# A nanobody against a helix-turn-helix domain protein

The starting design is a nanobody of 115 residues that rests its three CDR loops, and a little of its framework, on a surface made mostly of target loops. The target is a helix-turn-helix domain protein from Roseobacteraceae, possibly one domain of the full protein. All structures and binding outcomes here are computed predictions, and none has been measured in an assay.

Target sequence: MATKPYKNKKRGTGRHVQLPEWLQSSEAWSTLKPGPRALYIELKRRFNGSNNGHIILSHRDAENALNVHRNTVGGWFKELEERGFIRLTQAPHLGPSGIGKASVWSLDELPTDDMQPALKRFMSWRKKTKPPHKKQDTPSQ

Starting nanobody: QVQLVESGGGLVQAGGSLRLSCAASGFTDDISAMAWYRQAPGKEREWVAAIYIELGVKKYADSVKGRFTISRDNAKNTVYLQMNSLKPEDTAVYYCYVESPSNYWGQGTQVTVSA

Computed backbone of the complex, before any changes:
């Protein structure tokens, strides 16, 4: 969690994670498989209004939250990054005290915690196809 | 057509107050956040205050905490910036910002704080 944990903000009320229609109708989202979609929702549930750029979610915590087997989420994180939904802002590492630090993320959907405008790279993402005169099934160069 | 109309800027002496308004109209898509930015002459545009719509969370730049208050009138789709205890360094063009599928900016309103 970033600097302000989610607690008791709306006891017994209709707290929800909103997915805007314009996000859901994007090619980047509409062509995602269910796993990466669930992972995005799990990341956004951890957004608290002050931590976009400092959302903490390790692979292990994601696996536990999503009830999936070990090593399942790595491809899902990669997919979300490649499509421009999330950006890794700090890789996992050992902190000054020797305690491990989890991966830290930002969501492209929303302004960052220093209030840079949302990048929304997913809005311009397109599924790759072979170009007529130069083509690869994977990116060249 | 999407429009953002700022108002409430002007000239005020240090220690004074102003209230900026931004009326947002023409939006057909969900609005994720509304904010105020400012740009002083010769400087880059900087964030001042924001509200994340879904969460209702308000944020402030350190330089304005305790002096400025952002608020929203949901019925009119209008965001306000109450600016108290104004200082000469608050002098800038203030821009309304709306986060939606695109990033929308107002034309700006001048705030000048004289010593």
């Amino acid at each position: 969690m970033a600097t302000k944990p989610y607690k008791n903000k709306k006891r017994g009320t209709g707290r929800h994670v909103q997915l805007p229609e314009w996000l859901q109708s994007s090619e980047a989202w509409s062509t995602l498989k269910p796993g990466p979609r669930a992972l995005y929702i799990e990341l956004k549930r951890r957004f608290n209004g002050s931590n976009n750029g400092h959302i903490i979610l390790s692979h292990r915590d994601a696996e536990n939250a999503l009830n999936v087997h070990r090593n399942t989420v790595g491809g899902w994180f990669k997919e979300l990054e490649e499509r421009g939904f999330i950006r890794l802002t700090q890789a996992p590492h050992l902190g000054p005290s020797g305690i491990g630090k989890a991966s830290v993320w930002s969501l492209d959907e929303l302004p960052t915690d220093d209030m840079q405008p949302a990048l929304k790279r997913f809005m311009s993402w397109r599924k790759k196809t072979k170009p007529p005169h130069k083509k690869q099934d994977t990116p060249s160069q | 057509q999407v429009q953002l109309v700022e108002s409430g800027g002007g000239l005020v002496q240090a220690g004074g107050s102003l209230r900026l308004s931004c009326a947002a109209s023409g939006f057909t898509d969900d609005i994720s956040a509304m904010a105020w930015y400012r740009q002083a002459p010769g400087k880059e545009r900087e964030w001042v205050a924001a509200i994340y719509i879904e969460l209702g969370v308000k944020k402030y730049a350190d330089s304005v905490k305790g002096r400025f208050t952002i608020s929203r009138d949901n019925a009119k789709n209008t965001v306000y910036l109450q600016m108290n205890s104004l200082k000469p360094e608050d002098t800038a063009v203030y821009y309304c910002y709306v986060e939606s599928p695109s990033n929308y900016w107002g034309q700006g309103t001048q705030v000048t704080v004289s010593a």

Residues are numbered sequentially along each chain, without an antibody numbering scheme. In CDR1, binder D29 and D30 lie by target P20 and W22. In CDR2, binder Y52 nestles among target F47, G49, L110, P111 and M115, while binder E54 forms a salt bridge with target K44. Framework residues Y37 and W47 meet target M115, and CDR3 runs past target P111, P117, A118, K120 and W22.

## CDR1 and CDR2

Would S32L, in CDR1, help or hurt the predicted interaction?

Result: It hurts badly. Binder S32 only grazes target P20, W22 and L110, yet with leucine the nanobody has no reliable modelled placement. A larger, branched side chain may not fit here, though there are no new contacts to confirm that.

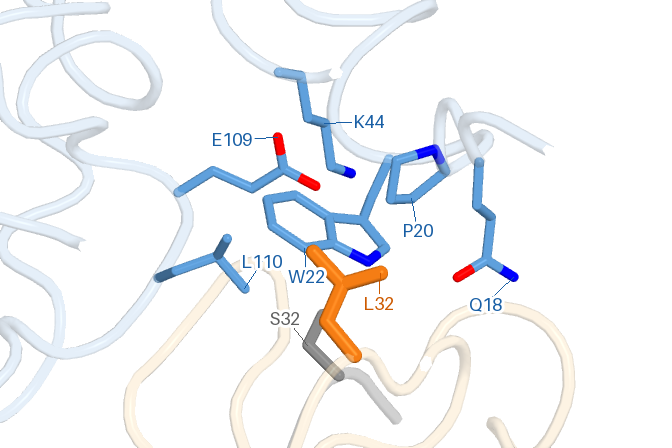
S32L beside target P20, W22 and L110, with the old side chain in gray, the new one in orange and target residues in blue. Each close-up shows one of several predicted models, with close polar atoms joined by dashes; the text follows the consensus of the predictions, so the two can differ.

Is K59T, in CDR2, a predicted improvement on the starting design?

Result: No, it is a long step backward. Binder K59 lies against target S50 and hydrogen-bonds to the backbone of target D113. The threonine design cannot be placed with confidence, perhaps because its short side chain cannot span the same distance.

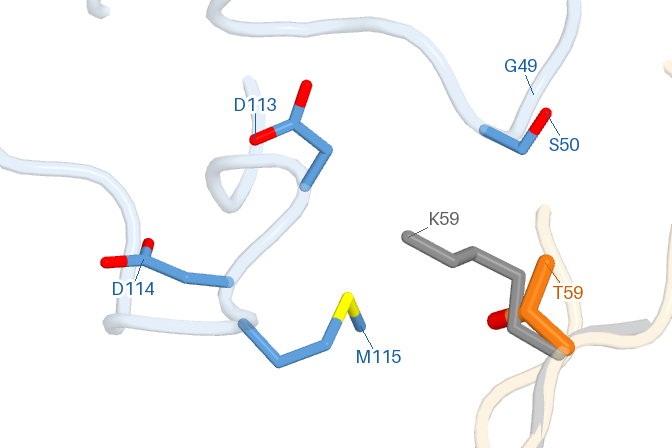
K59T with target S50, D113 and M115.

## CDR3 and the target loop around K120

Where does S100R stand against the starting design in predicted binding?

Result: Far behind. Binder S100 uses its backbone to hydrogen-bond with target K120, and arginine leaves no dependable model of the complex. Arginine has the same backbone atoms to offer, so its bulk, or its positive charge near that lysine, is the likelier trouble.

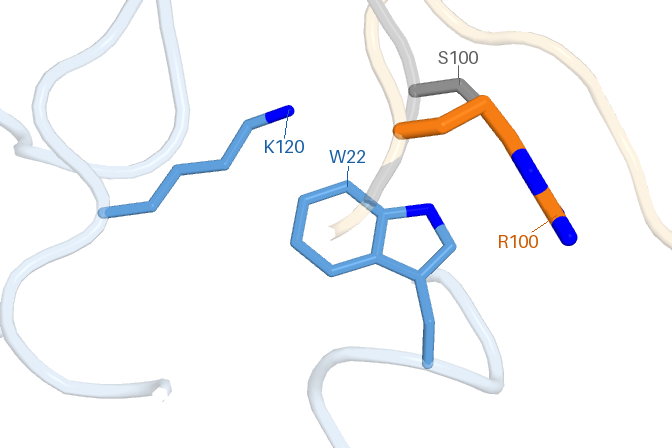
S100R with target W22 and K120.

Suppose we introduce E99D. What happens to predicted binding?

Result: It increases greatly, and this becomes the best design so far. Binder E99 touches target P111 and A118, hydrogen-bonds to the latter's backbone and forms a salt bridge with target K120. Aspartate, one carbon shorter, retains only the contact with target P111 and the salt bridge. Binder P101 also loses its backbone bond to target K120. These losses do not explain the gain, but a shorter side chain may let the loop sit more comfortably.

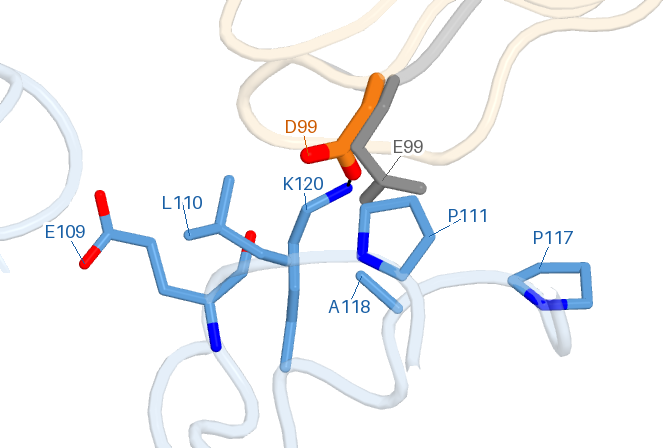
E99D with target P111, A118 and K120.

With that aspartate carried forward, how does D99K change the expected affinity?

Result: It probably lowers it sharply. Binder D99 rests on target P111 and pairs with target K120, whereas the lysine design finds no convincing position on the target. Lysine is both long and positive, so crowding, repulsion from target K120 or both could be responsible.

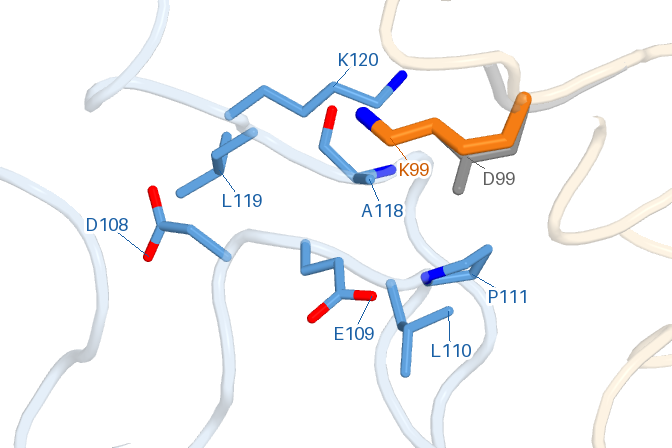
D99K, laid onto the earlier design's pose, with target E109, P111 and K120.

Would S100Y help or hurt the modelled interaction?

Result: It hurts a great deal. Tyrosine preserves the backbone bond to target K120, but contacts shift elsewhere. Binder D30 loses its hold on target P20, E21 and W22. In exchange, binder D29 bonds to the backbone of target E21, and binder Y37 meets target P117. As with arginine, size may be the problem, here apparently disturbing how CDR1 sits.

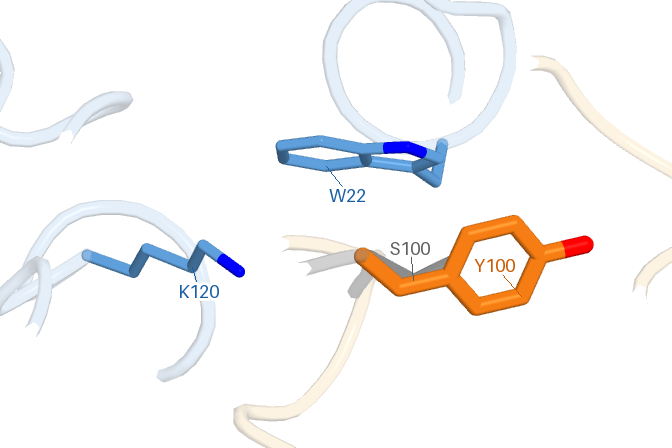
S100Y with target W22 and K120.

Is P101S a predicted improvement over the best design so far?

Result: Yes, and it is carried forward alongside E99D. Proline and serine both lean on target W22, so the contacts do not reveal why. Proline's ring restricts the backbone, and removing it may let CDR3 adopt a more suitable shape.

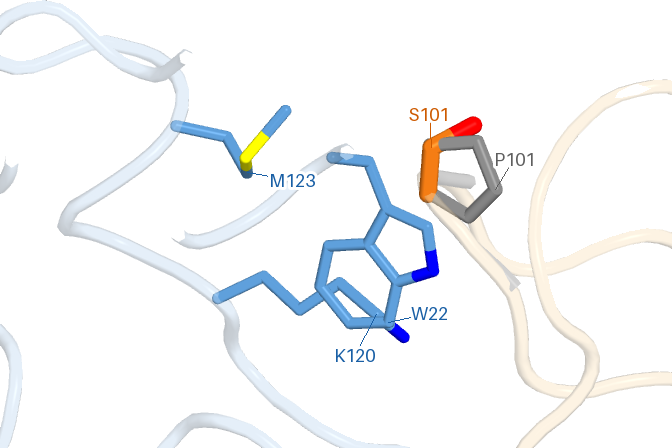
P101S with target W22, K120 and M123.

Where does Y97W stand in predicted binding, relative to the design carrying E99D and P101S?

Result: Behind it. In that design binder Y97 lies against target P111 and P117, and tryptophan does the same. However, binder V57 loses touch with target G49, and binder N103 loses its hydrogen bond to target K120. Aromatic rings stack well on prolines, but the larger ring system may nudge other parts of the nanobody away.

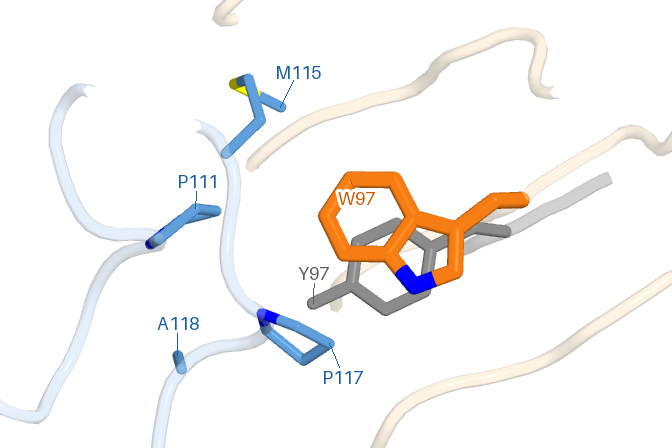
Y97W with target P111 and P117.

## CDR1 at the target helix

Suppose we introduce D30I. What happens to computed binding?

Result: It stays about where it is, and the mutation is not kept. Binder D30 touches target P20, hydrogen-bonds to the backbone of target E21 and uses its own backbone to bond with target W22. Isoleucine retains only the last of these, which suggests that the aspartate side chain contributes little on balance.

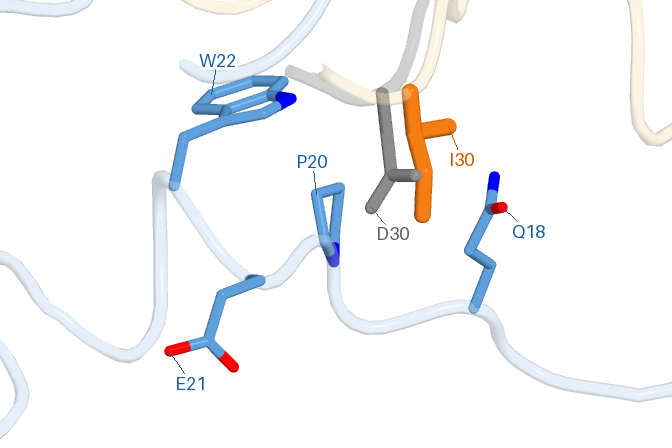
D30I with target P20, E21 and W22.

## CDR3 and CDR2 along the target loops

How does Y97D change the predicted affinity?

Result: It probably lowers it a great deal. The ring of binder Y97 covers target P111 and P117, and with aspartate no trustworthy arrangement of the complex emerges. A small charged group is costly to take out of water and presumably makes a poor partner for these nonpolar rings.

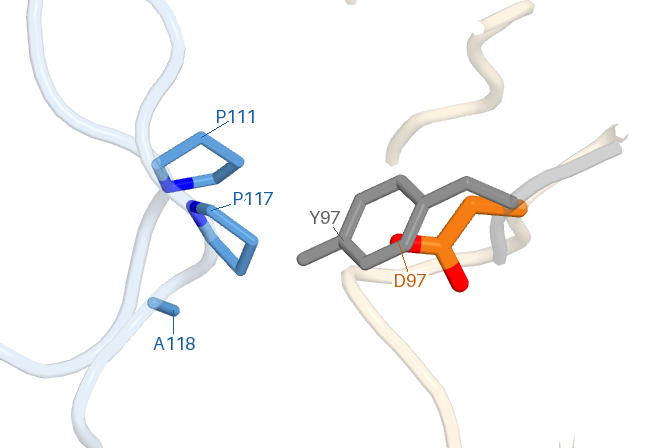
Y97D, laid onto the earlier design's pose, with target P111, P117 and A118.

Would S100P help or hurt the predicted interaction?

Result: It hurts severely. The backbone bond to target K120 survives, but binder D99 comes away from target P111, and binder D30 from target P20. Proline is compact, so bulk alone is unlikely to account for every loss at this position. Taken with arginine and tyrosine, it suggests a need for a residue that is both small and unconstrained.

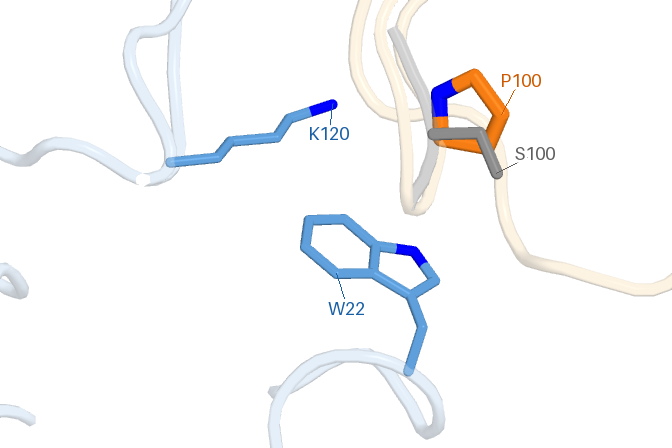
S100P with target W22 and K120.

Is Y52H, in CDR2, an improvement in modelled binding?

Result: No, it is a step backward. Binder Y52 contacts target F47, G49, L110 and P111 and hydrogen-bonds to that proline's backbone. Histidine reaches only target F47, and binder D30 also loses its bond to the backbone of target E21. The smaller, more polar ring seems unable to bridge the two target loops as tyrosine does.

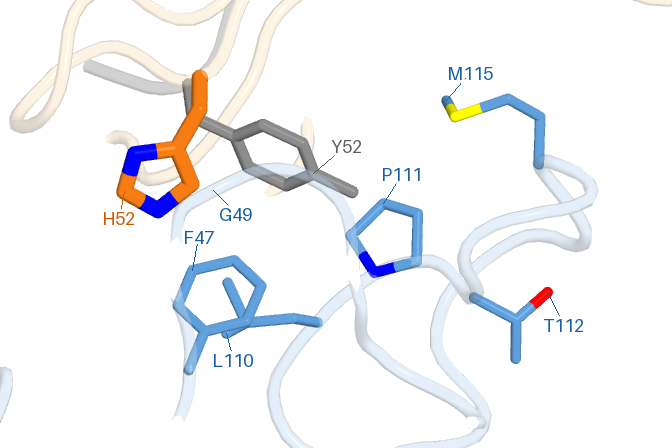
Y52H with target F47, G49, L110 and P111.

Where does S101R stand in predicted binding against the best design so far?

Result: About level, so serine stays. Arginine rests against target W22 just as serine does. That such different side chains fare alike supports the idea that the earlier gain here comes from removing proline.

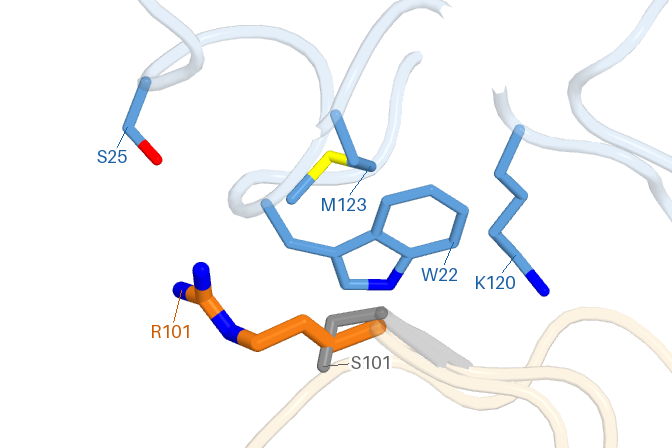
S101R with target W22, S25 and M123.

Suppose we introduce N103D. What is binding expected to do?

Result: It stays roughly put, and asparagine is retained. Binder N103 hydrogen-bonds to target K120 and the backbone of target A118. Aspartate merely brushes target P117 and K120, and binder Y97 slips off target P117. The contacts do not explain the even outcome, although attraction between the new negative charge and the lysine might offset the losses.

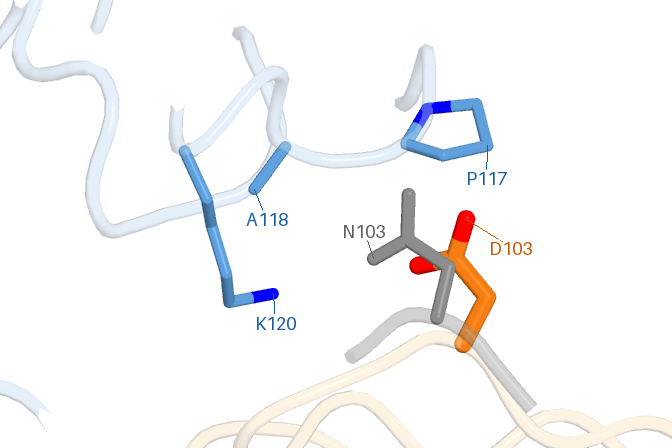
N103D with target P117, A118 and K120.

How does D99N change the computed affinity?

Result: It probably raises it, and the design with N99 and S101 becomes the best so far. Asparagine stays against target P111, replaces the salt bridge to target K120 with a hydrogen bond, and adds a bond to the backbone of target E109. Elsewhere, binder K59 meets target M115, and the backbone of binder S102 bonds to target K120.

Asparagine is about the size of aspartate, but its amide can donate hydrogen bonds as well as accept them. That plausibly suits a site offering both a backbone carbonyl and a lysine. Across glutamate, aspartate, lysine and asparagine, a short polar side chain seems to matter more than a negative charge.

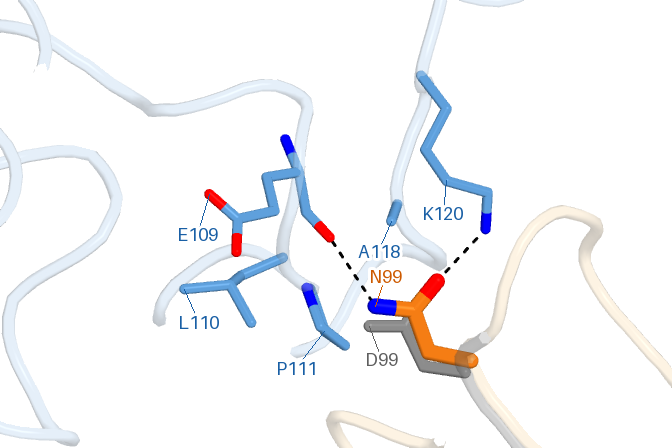
D99N with target E109, P111 and K120.

## CDR1 beside target W22

Would D30W help or hurt the predicted interaction?

Result: Neither, really, and aspartate stays. Tryptophan keeps the contact with target P20 and the backbone bond to target W22. It gives up the bond to target E21, while lying against target Q18 and hydrogen-bonding to it. As with isoleucine, the backbone bond persists and the choice of side chain appears to matter little.

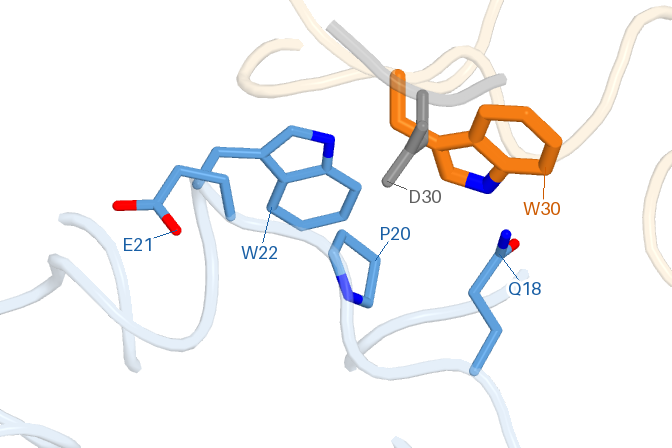
D30W with target Q18, P20, E21 and W22.

Is D29S a predicted improvement over the best design so far?

Result: No, it is on par and is not carried forward. Binder D29 sits against target W22, which serine only skims. That contact probably contributes little to the interface.

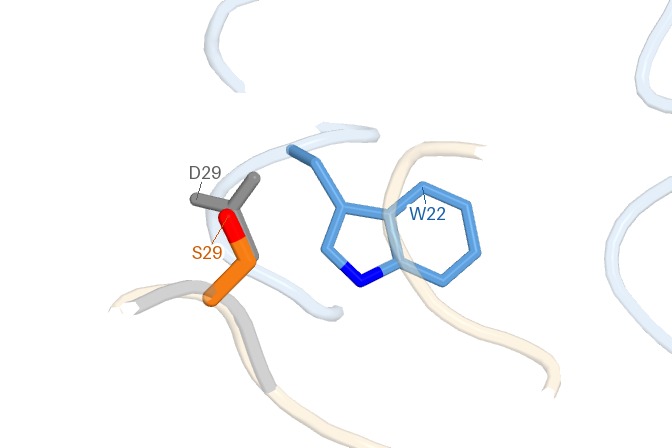
D29S with target W22.

## The whole interface

The best design overall carries E99N, reached by way of aspartate, and P101S. Its predicted binding is far better than that of the starting design, and its interface is modelled with confidence.

Final nanobody: QVQLVESGGGLVQAGGSLRLSCAASGFTDDISAMAWYRQAPGKEREWVAAIYIELGVKKYADSVKGRFTISRDNAKNTVYLQMNSLKPEDTAVYYCYVNSSSNYWGQGTQVTVSA

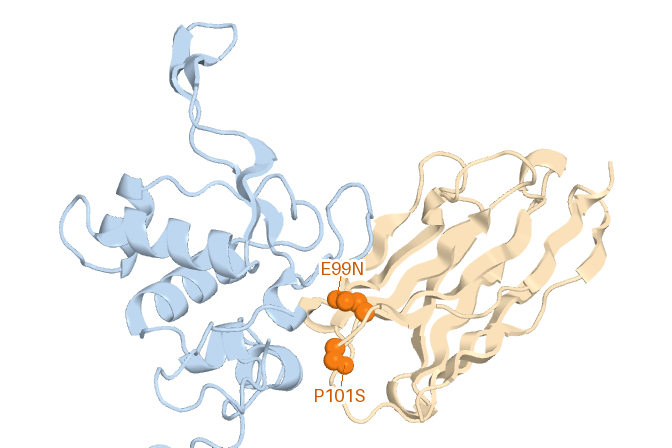
The whole final complex, with the target in pale blue, the binder in pale orange and the side chains that differ from the start as orange spheres.

What does this target want from a binder? In CDR3, the predictions favor a short polar side chain at position 99, among target E109, P111 and K120, with asparagine the best of those tried. They favor serine at binder position 100 and freedom from proline at 101, where serine and arginine serve about equally.

They also favor tyrosine at binder position 52, spanning target F47 and P111, and at binder position 97, against target P117. Binder position 32 does better with a small serine, and 59 with a long lysine that reaches the backbone of target D113, though each inference rests on a single substitution. Binder positions 29, 30 and 103 tolerate the changes tried without gaining from them.

The changes to avoid in the binder, by these predictions, are added bulk at 32, 97 or 100, proline at 100 or 101, a long or positive side chain at 99, and smaller replacements for Y52, K59 or Y97. On this surface, side-chain size and loop freedom appear to be better guides than added contacts or charge pairing alone.